A threonine on a helix of the target, flanked by phenylalanine and isoleucine, offered a hydrogen-bonding group amid a largely nonpolar site. The target was a GNAT family acetyltransferase from Rhodobacterales.

Target sequence: MNLADDIMLTTDRLVLRKPQAQDWPAMRDFYLTDRSYWVGGPKEPEASWRGWASDIGHWEMRGFGGWVAVRKDTGAAIGRFGPYYPIEWPEKEIGWSLWDANLEGQGYAFEAAKATLAHAFTILGWTTAVSYVHANNAPSARLAERLGAVLDGDAARPQRDFEVLVYRHNPAKVLA

Starting minibinder, 79 residues: SDEEALDALAEEALVAFNELNQFVRQIEKEAKEKGTKGDPAAVAKAKELYKKILEKNSNLDPEILAFNKSYFEQAFAKL

Structure prediction before any mutation:
């Protein structure tokens, strides 16, 4: 049994909680926009619904999963952050999706991603983690670098129809 | 080297937080098996270990320390 099943992660501006069915409309609307390209979108609602059901089920199957970040000041769910480990992934990933374009450039994705890395390393007992980044996704590459991750050219990566960069997170950089 | 020293300090902190989490999970498991709240002496010991870990690692990133403080305080409240 995992003590963390009902614990939330807390940052300065955010509460991170497990995904809920009622989060899907916000995720659906994000996946209808071109901004979702880097995370497999755009997608029609029936595909994004199955994706969201999978994110919820990931917690059941793995005992960990992605976190929904919720703003303390507004109560709004703003994105999905943290662990992702489907069967075809060679390693445990930390991912990030900020759903609201108006919140870009305000440090929310960094704040959320850092909390999920702290949880993965200090609570889940992970000794390493990766982020799989589309080679052309410069903002995500910059975020990975800001979190202290370094390119790992030798790492295995999921098979995709585009070039995937592997950024390796360093517990010492996250904890320092 | 300085890099090796920093890596060793981070590794020690990781081990300490992980061991504390495992200890807290064991307290919860035993409480559930007995149908009780967590054993008060074990909870007090866990809280004492938690305090020592935070004090020993005060030079770590303040956001990481705040995260672990919030996480373990929620965990203790459930015991």
């Amino acid at each position: 049994m995992n003590l963390a099943d009902d614990i939330m992660l807390t940052t300065d501006r955010l509460v991170l909680r497990k995904p809920q069915a009622q989060d899907w409309p916000a995720m659906r609307d994000f996946y209808l926009t071109d901004r979702s390209y880097w995370v497999g979108g755009p997608k029609e609602p029936e595909a994004s619904w199955r994706g969201w059901a999978s994110d919820i089920g990931h917690w059941e199957m793995r005992g960990f999963g992605g976190w929904v970040a919720v703003r303390k000041d507004t109560g709004a769910a703003i994105g999905r952050f943290g662990p992702y480990y489907p069967i075809e992934w060679p390693e445990k990933e930390i991912g990030w999706s900020l759903w609201d374009a108006n919140l870009e450039g305000q440090g929310y994705a960094f704040e959320a991603a850092k909390a999920t890395l702290a949880h993965a390393f200090t609570i889940l007992g992970w000794t390493t983690a990766v982020s799989y980044v589309h080679a052309n996704n410069a903002p995500s590459a910059r975020l990975a670098e800001r979190l202290g991750a370094v390119l790992d050219g030798d790492a295995a990566r999921p098979q995709r129809d585009f070039e995937v960069l592997v950024y390796r997170h360093n517990p010492a950089k996250v904890l320092a | 080297s300085d890099e090796e020293a920093l890596d060793a300090l981070a590794e020690e902190a990781l081990v300490a937080f992980n061991e504390l989490n495992q200890f807290v999970r064991q307290i919860e498991k035993e409480a559930k098996e007995k149908g009780t709240k967590g054993d008060p002496a074990a909870v007090a010991k866990a809280k004492e270990l938690y305090k020592k870990i935070l004090e020993k690692n005060s030079n770590l990133d303040p956001e990481i320390l705040a995260f672990n403080k919030s996480y373990f305080e929620q965990a203790f409240a459930k015991l």

That threonine, Thr122, met both the first and third helices of the binder, while the loop before the third helix lay against the target's C-terminus. All structures and effects described here came from a model's prediction and scoring of the interface, not from measurement.

The first step was Arg25Phe, at a first-helix arginine that only grazed target Leu3. It scored far below the starting design, and the model could not place the binder reliably. An aromatic ring may have been a poor substitute for a charged side chain at the edge of the site.

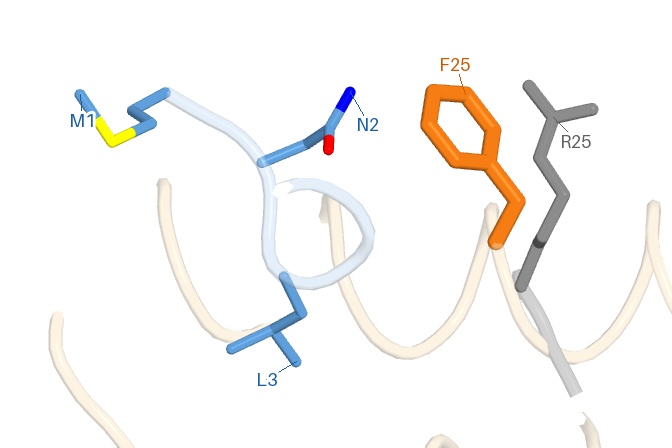
Arg25Phe near target Met1, Asn2 and Leu3, with the old side chain gray, the new one orange and target residues blue. In every panel, a dashed line is a polar contact in that particular model; only those that persist from model to model count as bonds in the text.

Leu14Ile altered a first-helix leucine that rested against target Phe121, Thr122, Pro171 and Leu175. The variant came out ahead in the prediction and became the parent sequence. Isoleucine gave up Thr122 but kept the rest, so its branching near the backbone perhaps suited this hydrophobic patch better.

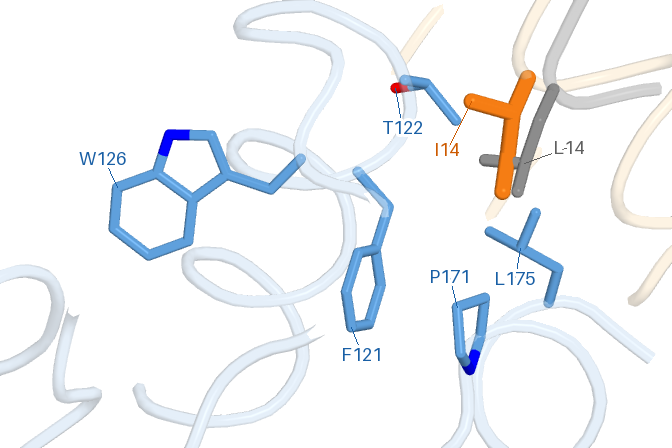
Leu14Ile among target Phe121, Thr122, Trp126, Pro171 and Leu175.

Near the start of the same helix, Leu6Tyr replaced a leucine in faint contact with target Ala172 and Ala176. By the model, this design was less likely to bind. Tyrosine leaned on target Ala176, and binder Glu3 gained a salt bridge to target Lys173, so the contacts did not explain the decline.

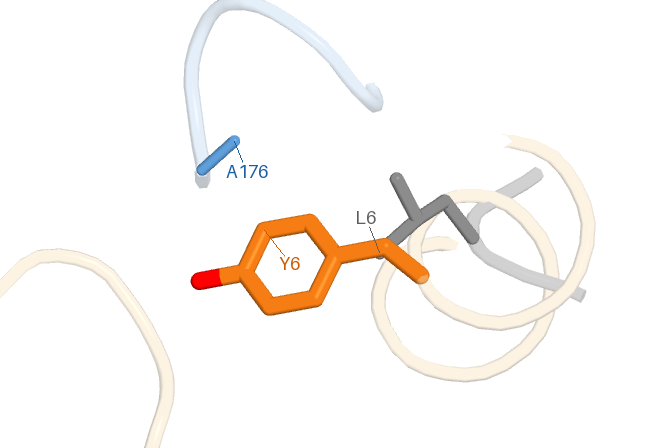
Leu6Tyr beside target Ala176.

Ala10Glu/Leu60Ile changed a first-helix alanine lying against target Ala172 and a loop leucine that brushed target Leu175. The pair fell far behind the parent sequence, with no dependable binding arrangement predicted. A carboxylate may have been hard to accommodate where a methyl group had fitted, but neither mutation was tested alone.

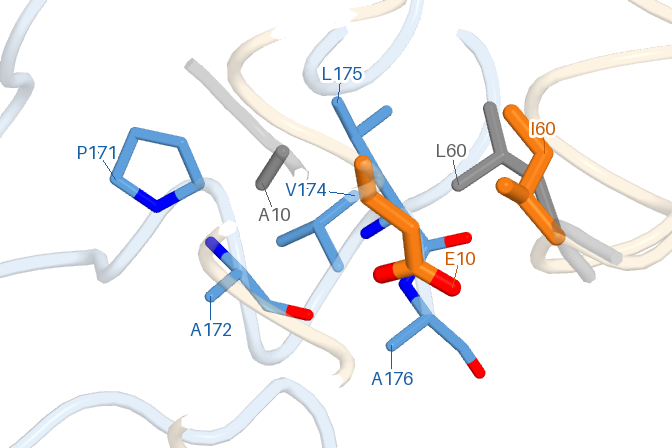
Ala10Glu/Leu60Ile laid onto the earlier pose, by target Ala172, Leu175 and Ala176.

Arg25Trp returned to the arginine, which now skimmed target Asn2, Leu3 and Ala4. The score was far below that of the parent sequence, and the binder's placement became uncertain. With phenylalanine and tryptophan faring alike, the position seemed to prefer a flexible polar residue to a ring, although its sparse contacts did not account for so large an effect.

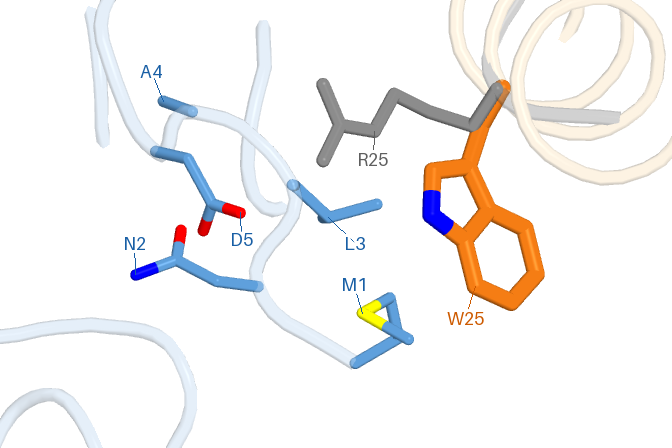
Arg25Trp superposed on the earlier pose, near target Asn2, Leu3 and Ala4.

Ile14Val/Asn18Leu involved adjacent turns of the first helix. The isoleucine touched target Phe121, Pro171 and Leu175, while the asparagine hydrogen-bonded to the target backbone at Thr122 and Ile123 and lay against Gly125. The model rated this variant much less likely to bind and settled on no clear complex. Leucine lacks a side-chain amide and valine fills less space, and either change could have been responsible.

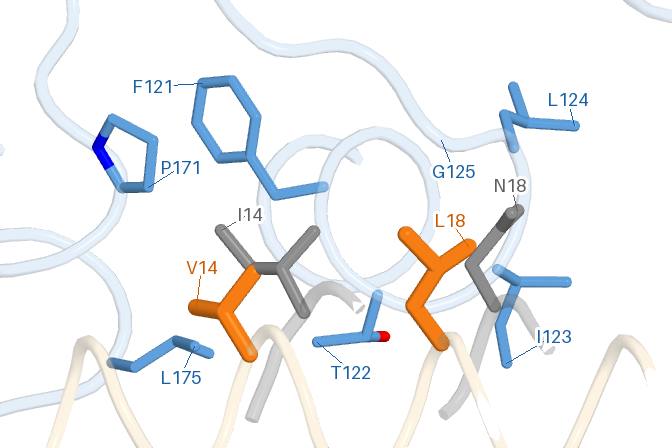
Ile14Val/Asn18Leu with target Phe121, Thr122, Ile123, Gly125, Pro171 and Leu175.

On the third helix, Ser70Leu/Gln74Trp replaced a serine hydrogen-bonded to target Thr10 and a glutamine that touched target Ile7 and bonded to the backbone of Met8. It came out far behind in the prediction. No reliable pose remained, plausibly because the bulkier replacements could not reproduce those polar links.

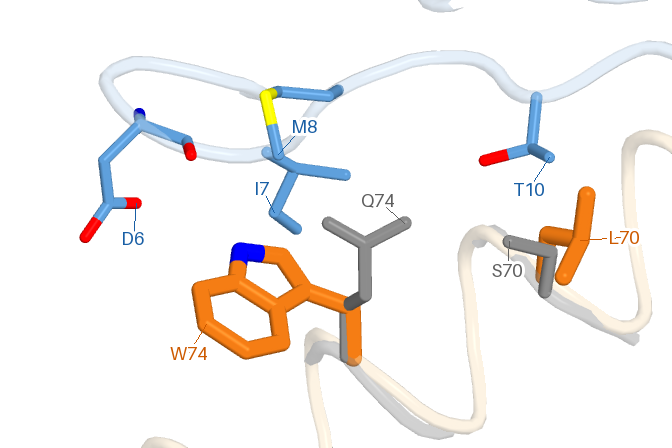
Ser70Leu/Gln74Trp laid onto the earlier pose, alongside target Ile7, Met8 and Thr10.

Ile14Asn/Phe67Val changed the isoleucine on the target's Phe121 patch and a third-helix phenylalanine resting on target Ala118. This design scored far below the parent sequence and could not be positioned with confidence. A polar amide on a hydrophobic patch and a shortened side chain on the other helix may both have cost packing.

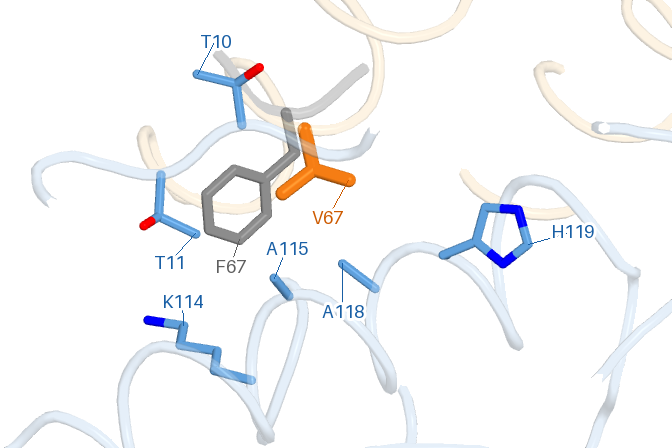
Phe67Val superposed on the earlier pose, facing target Ala115, Ala118 and His119.

Phe72Met/Lys78Arg lay farther along the third helix, where the phenylalanine met target Ile123 and the lysine ran along target Asp6 and Ile7, forming a salt bridge with the aspartate. Binding became much less likely by the model, which found no convincing placement. Both mutations preserved general chemical character, so side-chain shape may have mattered at one or both positions.

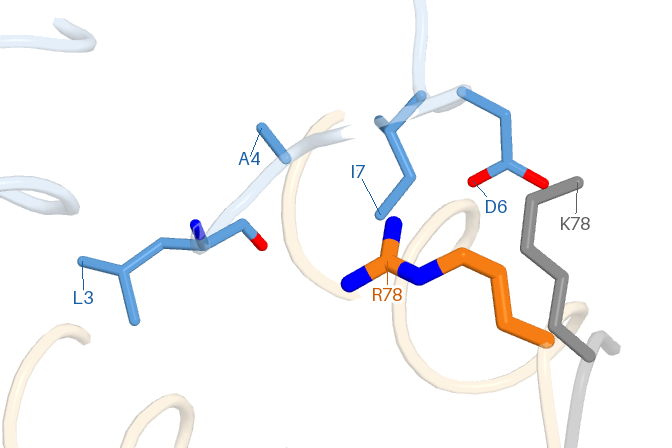
Lys78Arg laid onto the earlier pose, near target Leu3, Asp6 and Ile7.

Asp7Glu/Tyr50Leu combined a first-helix aspartate that scarcely reached target Asn170 and Ala172 with a second-helix tyrosine that had no consistent target contact. The pair came out far ahead in the prediction, and both mutations joined Leu14Ile in the parent sequence. The longer glutamate lay against target Ala172 and Lys173, while the leucine stayed off the interface. Binder Asn18 also shifted, trading its hydrogen bond to the backbone of target Ile123 for bonds to Phe121 and Gly125. Extra reach toward a positive residue, altered packing within the binder, or both could have produced the gain.

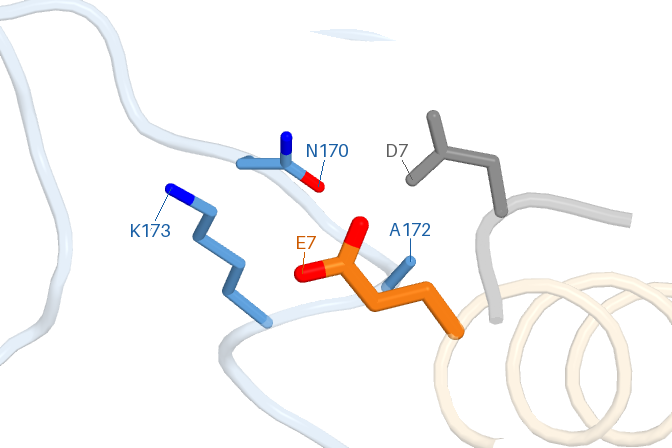
Asp7Glu beside target Asn170, Ala172 and Lys173.

Leu60Ser/Ala75Leu changed lightly engaged residues, the loop leucine by target Leu175 and Ala176 and a third-helix alanine by target Leu3 and Ile7. It scored far below the new parent sequence. Binder Leu75 reached target Ile7, but the serine made no lasting contact, and neighboring Asp61 lost its backbone hydrogen bond to target Leu175. The original leucine may have helped seat the loop.

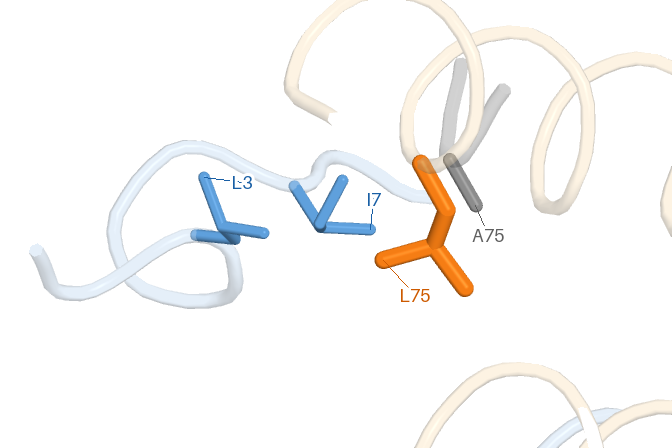
Ala75Leu next to target Leu3 and Ile7.

Tyr71Val/Gln74Trp replaced a third-helix tyrosine spanning target Ile7, Leu9, His119 and Ile123, along with the glutamine bonded to the backbone of target Met8. The prediction put it behind the parent sequence. Valine retained only Ile123, and tryptophan spread over target Ala4, Asp6 and Ile7 without the hydrogen bond. The new peripheral packing apparently did not make up for those losses.

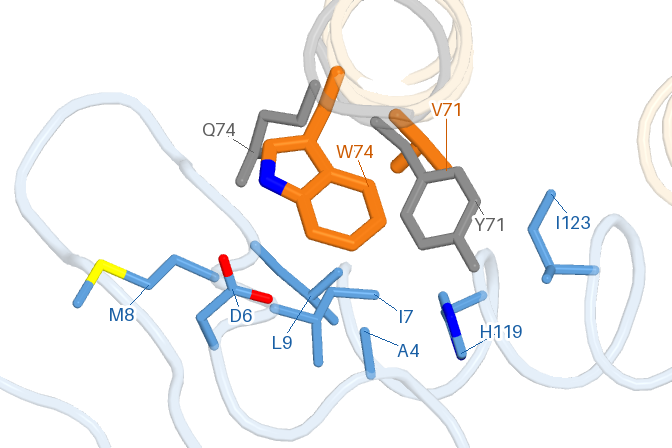
Tyr71Val/Gln74Trp with target Asp6, Ile7, Met8, Leu9, His119 and Ile123.

Leu60Glu changed only the loop leucine, still in glancing contact with target Leu175 and Ala176. The variant was much less likely to bind by the model and had no well-defined pose. Charge probably suited this nonpolar spot poorly. The isoleucine and serine variants were also consistent with a preference for leucine itself, though each carried another mutation.

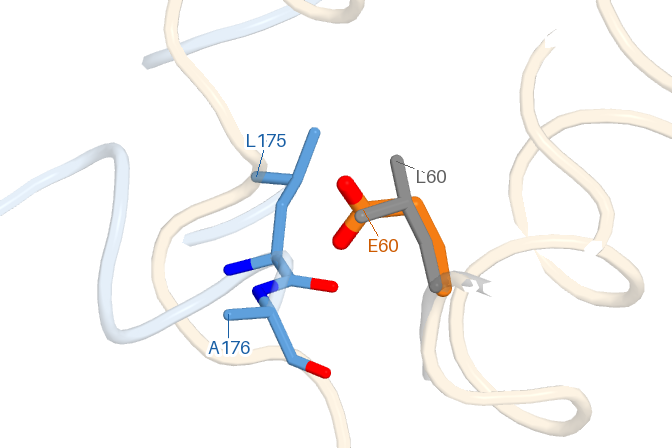
Leu60Glu superposed on the earlier pose, by target Leu175 and Ala176.

Ala10Lys/Phe67Tyr altered the alanine, now nestled against target Ala172, Leu175 and Ala176, and the phenylalanine, now against target Leu9, Ala115, Ala118 and His119. This step scored below the parent sequence. Lysine lost Leu175, while tyrosine exchanged Leu9 and His119 for target Thr10 and Thr11. Added size and polarity may have drawn either side chain away from its nonpolar partners.

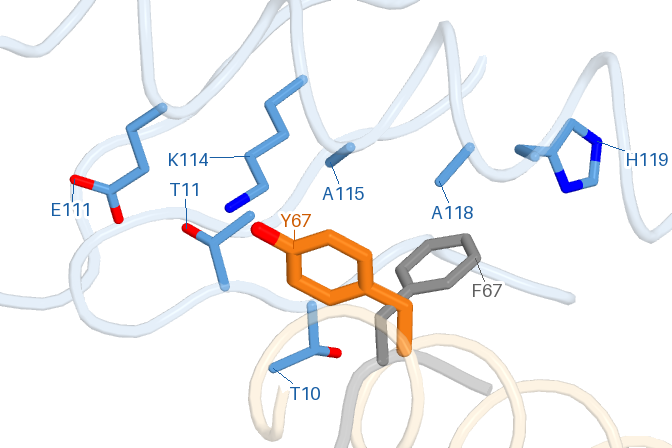
Phe67Tyr among target Thr10, Thr11, Ala115, Ala118 and His119.

Ala10Asp/Ile64Met paired the same alanine with a third-helix isoleucine that touched target Lys114 and Leu175. It came out far behind, and the model gave no trustworthy complex. Glutamate, lysine and aspartate at binder position 10 had all accompanied a decline, suggesting a need for something small and uncharged, although none was isolated.

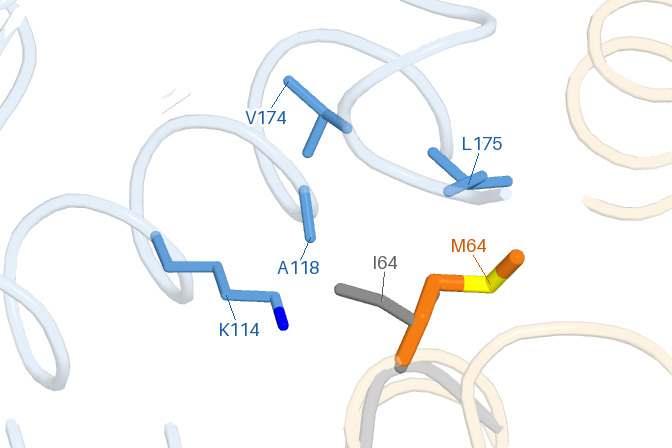
Ile64Met laid onto the earlier pose, near target Lys114, Ala118, Val174 and Leu175.

Asn18Tyr/Lys78Tyr replaced the asparagine bonded to the target backbone at Phe121, Thr122 and Gly125, and the lysine lying along target Leu3, Asp6 and Ile7. The model judged it less likely to bind. Binder Tyr18 kept only the main-chain bond to Thr122 and rested on target Leu124 and Gly125, while binder Tyr78 lost Ile7. Removing the amide's hydrogen bonds was a plausible cause, though the lysine mutation may have contributed.

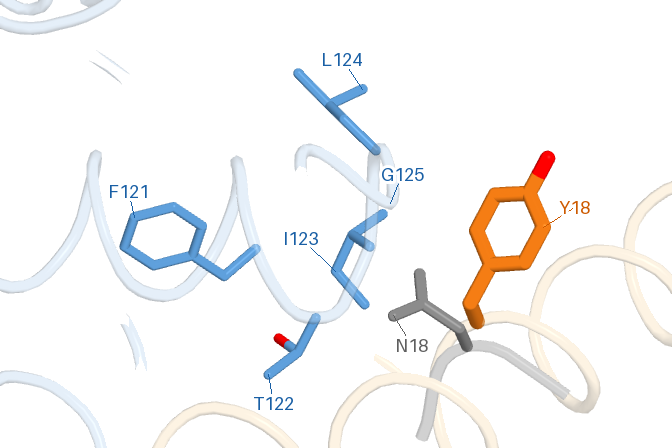
Asn18Tyr against target Phe121, Thr122, Leu124 and Gly125.

Asn59Lys/Phe67Met changed a loop asparagine without a regular target partner and the phenylalanine on target Leu9, Ala115, Ala118 and His119. It scored above the parent sequence, and both mutations were kept. Lysine likewise found no regular partner. Methionine held all but Ala118, which binder Ile64 took up, and binder Leu60 settled against target Leu175. A long, flexible nonpolar chain may have fitted better than a ring or a short valine, but an indirect effect of the lysine could not be excluded.

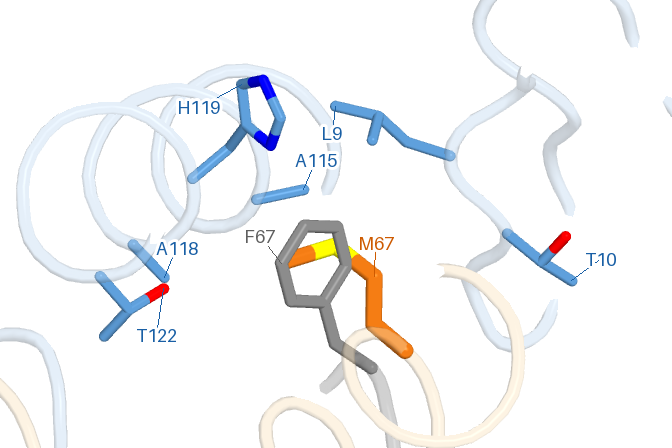
Phe67Met among target Leu9, Ala115, Ala118 and His119.

The best design overall was Asp7Glu/Leu14Ile/Tyr50Leu/Asn59Lys/Phe67Met, which scored far above the start and had a confidently predicted interface.

Final sequence: SDEEALEALAEEAIVAFNELNQFVRQIEKEAKEKGTKGDPAAVAKAKELLKKILEKNSKLDPEILAMNKSYFEQAFAKL

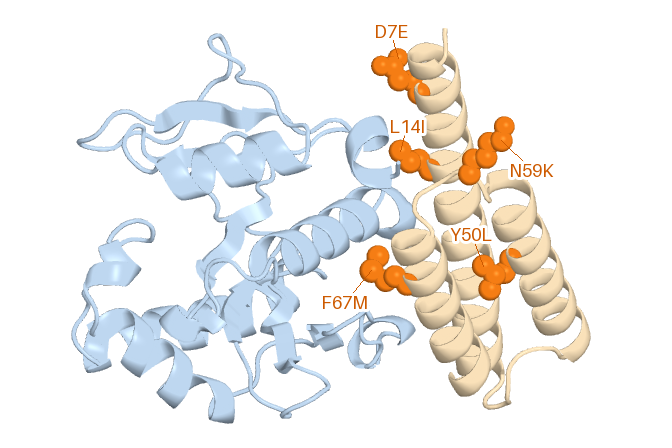
The whole final complex, with the target pale blue, the binder pale orange and side chains that differ from the start as orange spheres.

The predictions favored closely fitted nonpolar side chains supported by hydrogen bonds to the target backbone. On the binder's first helix, that meant a small Ala10 against target Ala172 and Leu175, a branched Ile14 on target Phe121, Pro171 and Leu175, and the Asn18 amide at the end of the target helix bearing Thr122. In the loop, nonpolar Leu60 and the Asp61 backbone held target Leu175. On the third helix, flexible Met67 and aromatic Tyr71 covered target Leu9 and His119, Phe72 met target Ile123, and Asn68, Gln74 and Lys78 supplied polar links to target Thr122, Met8 and Asp6, respectively. Binder Glu7 with Leu50, and Lys59 with Met67, were supported only as pairs.

The model most clearly disfavored aromatic residues at binder positions 6 and 25 and glutamate at 60. Less directly, the paired mutations argued against charge at 10, smaller side chains at 14, 67 and 71, and bulky hydrophobic replacements for the amides at 18 and 74.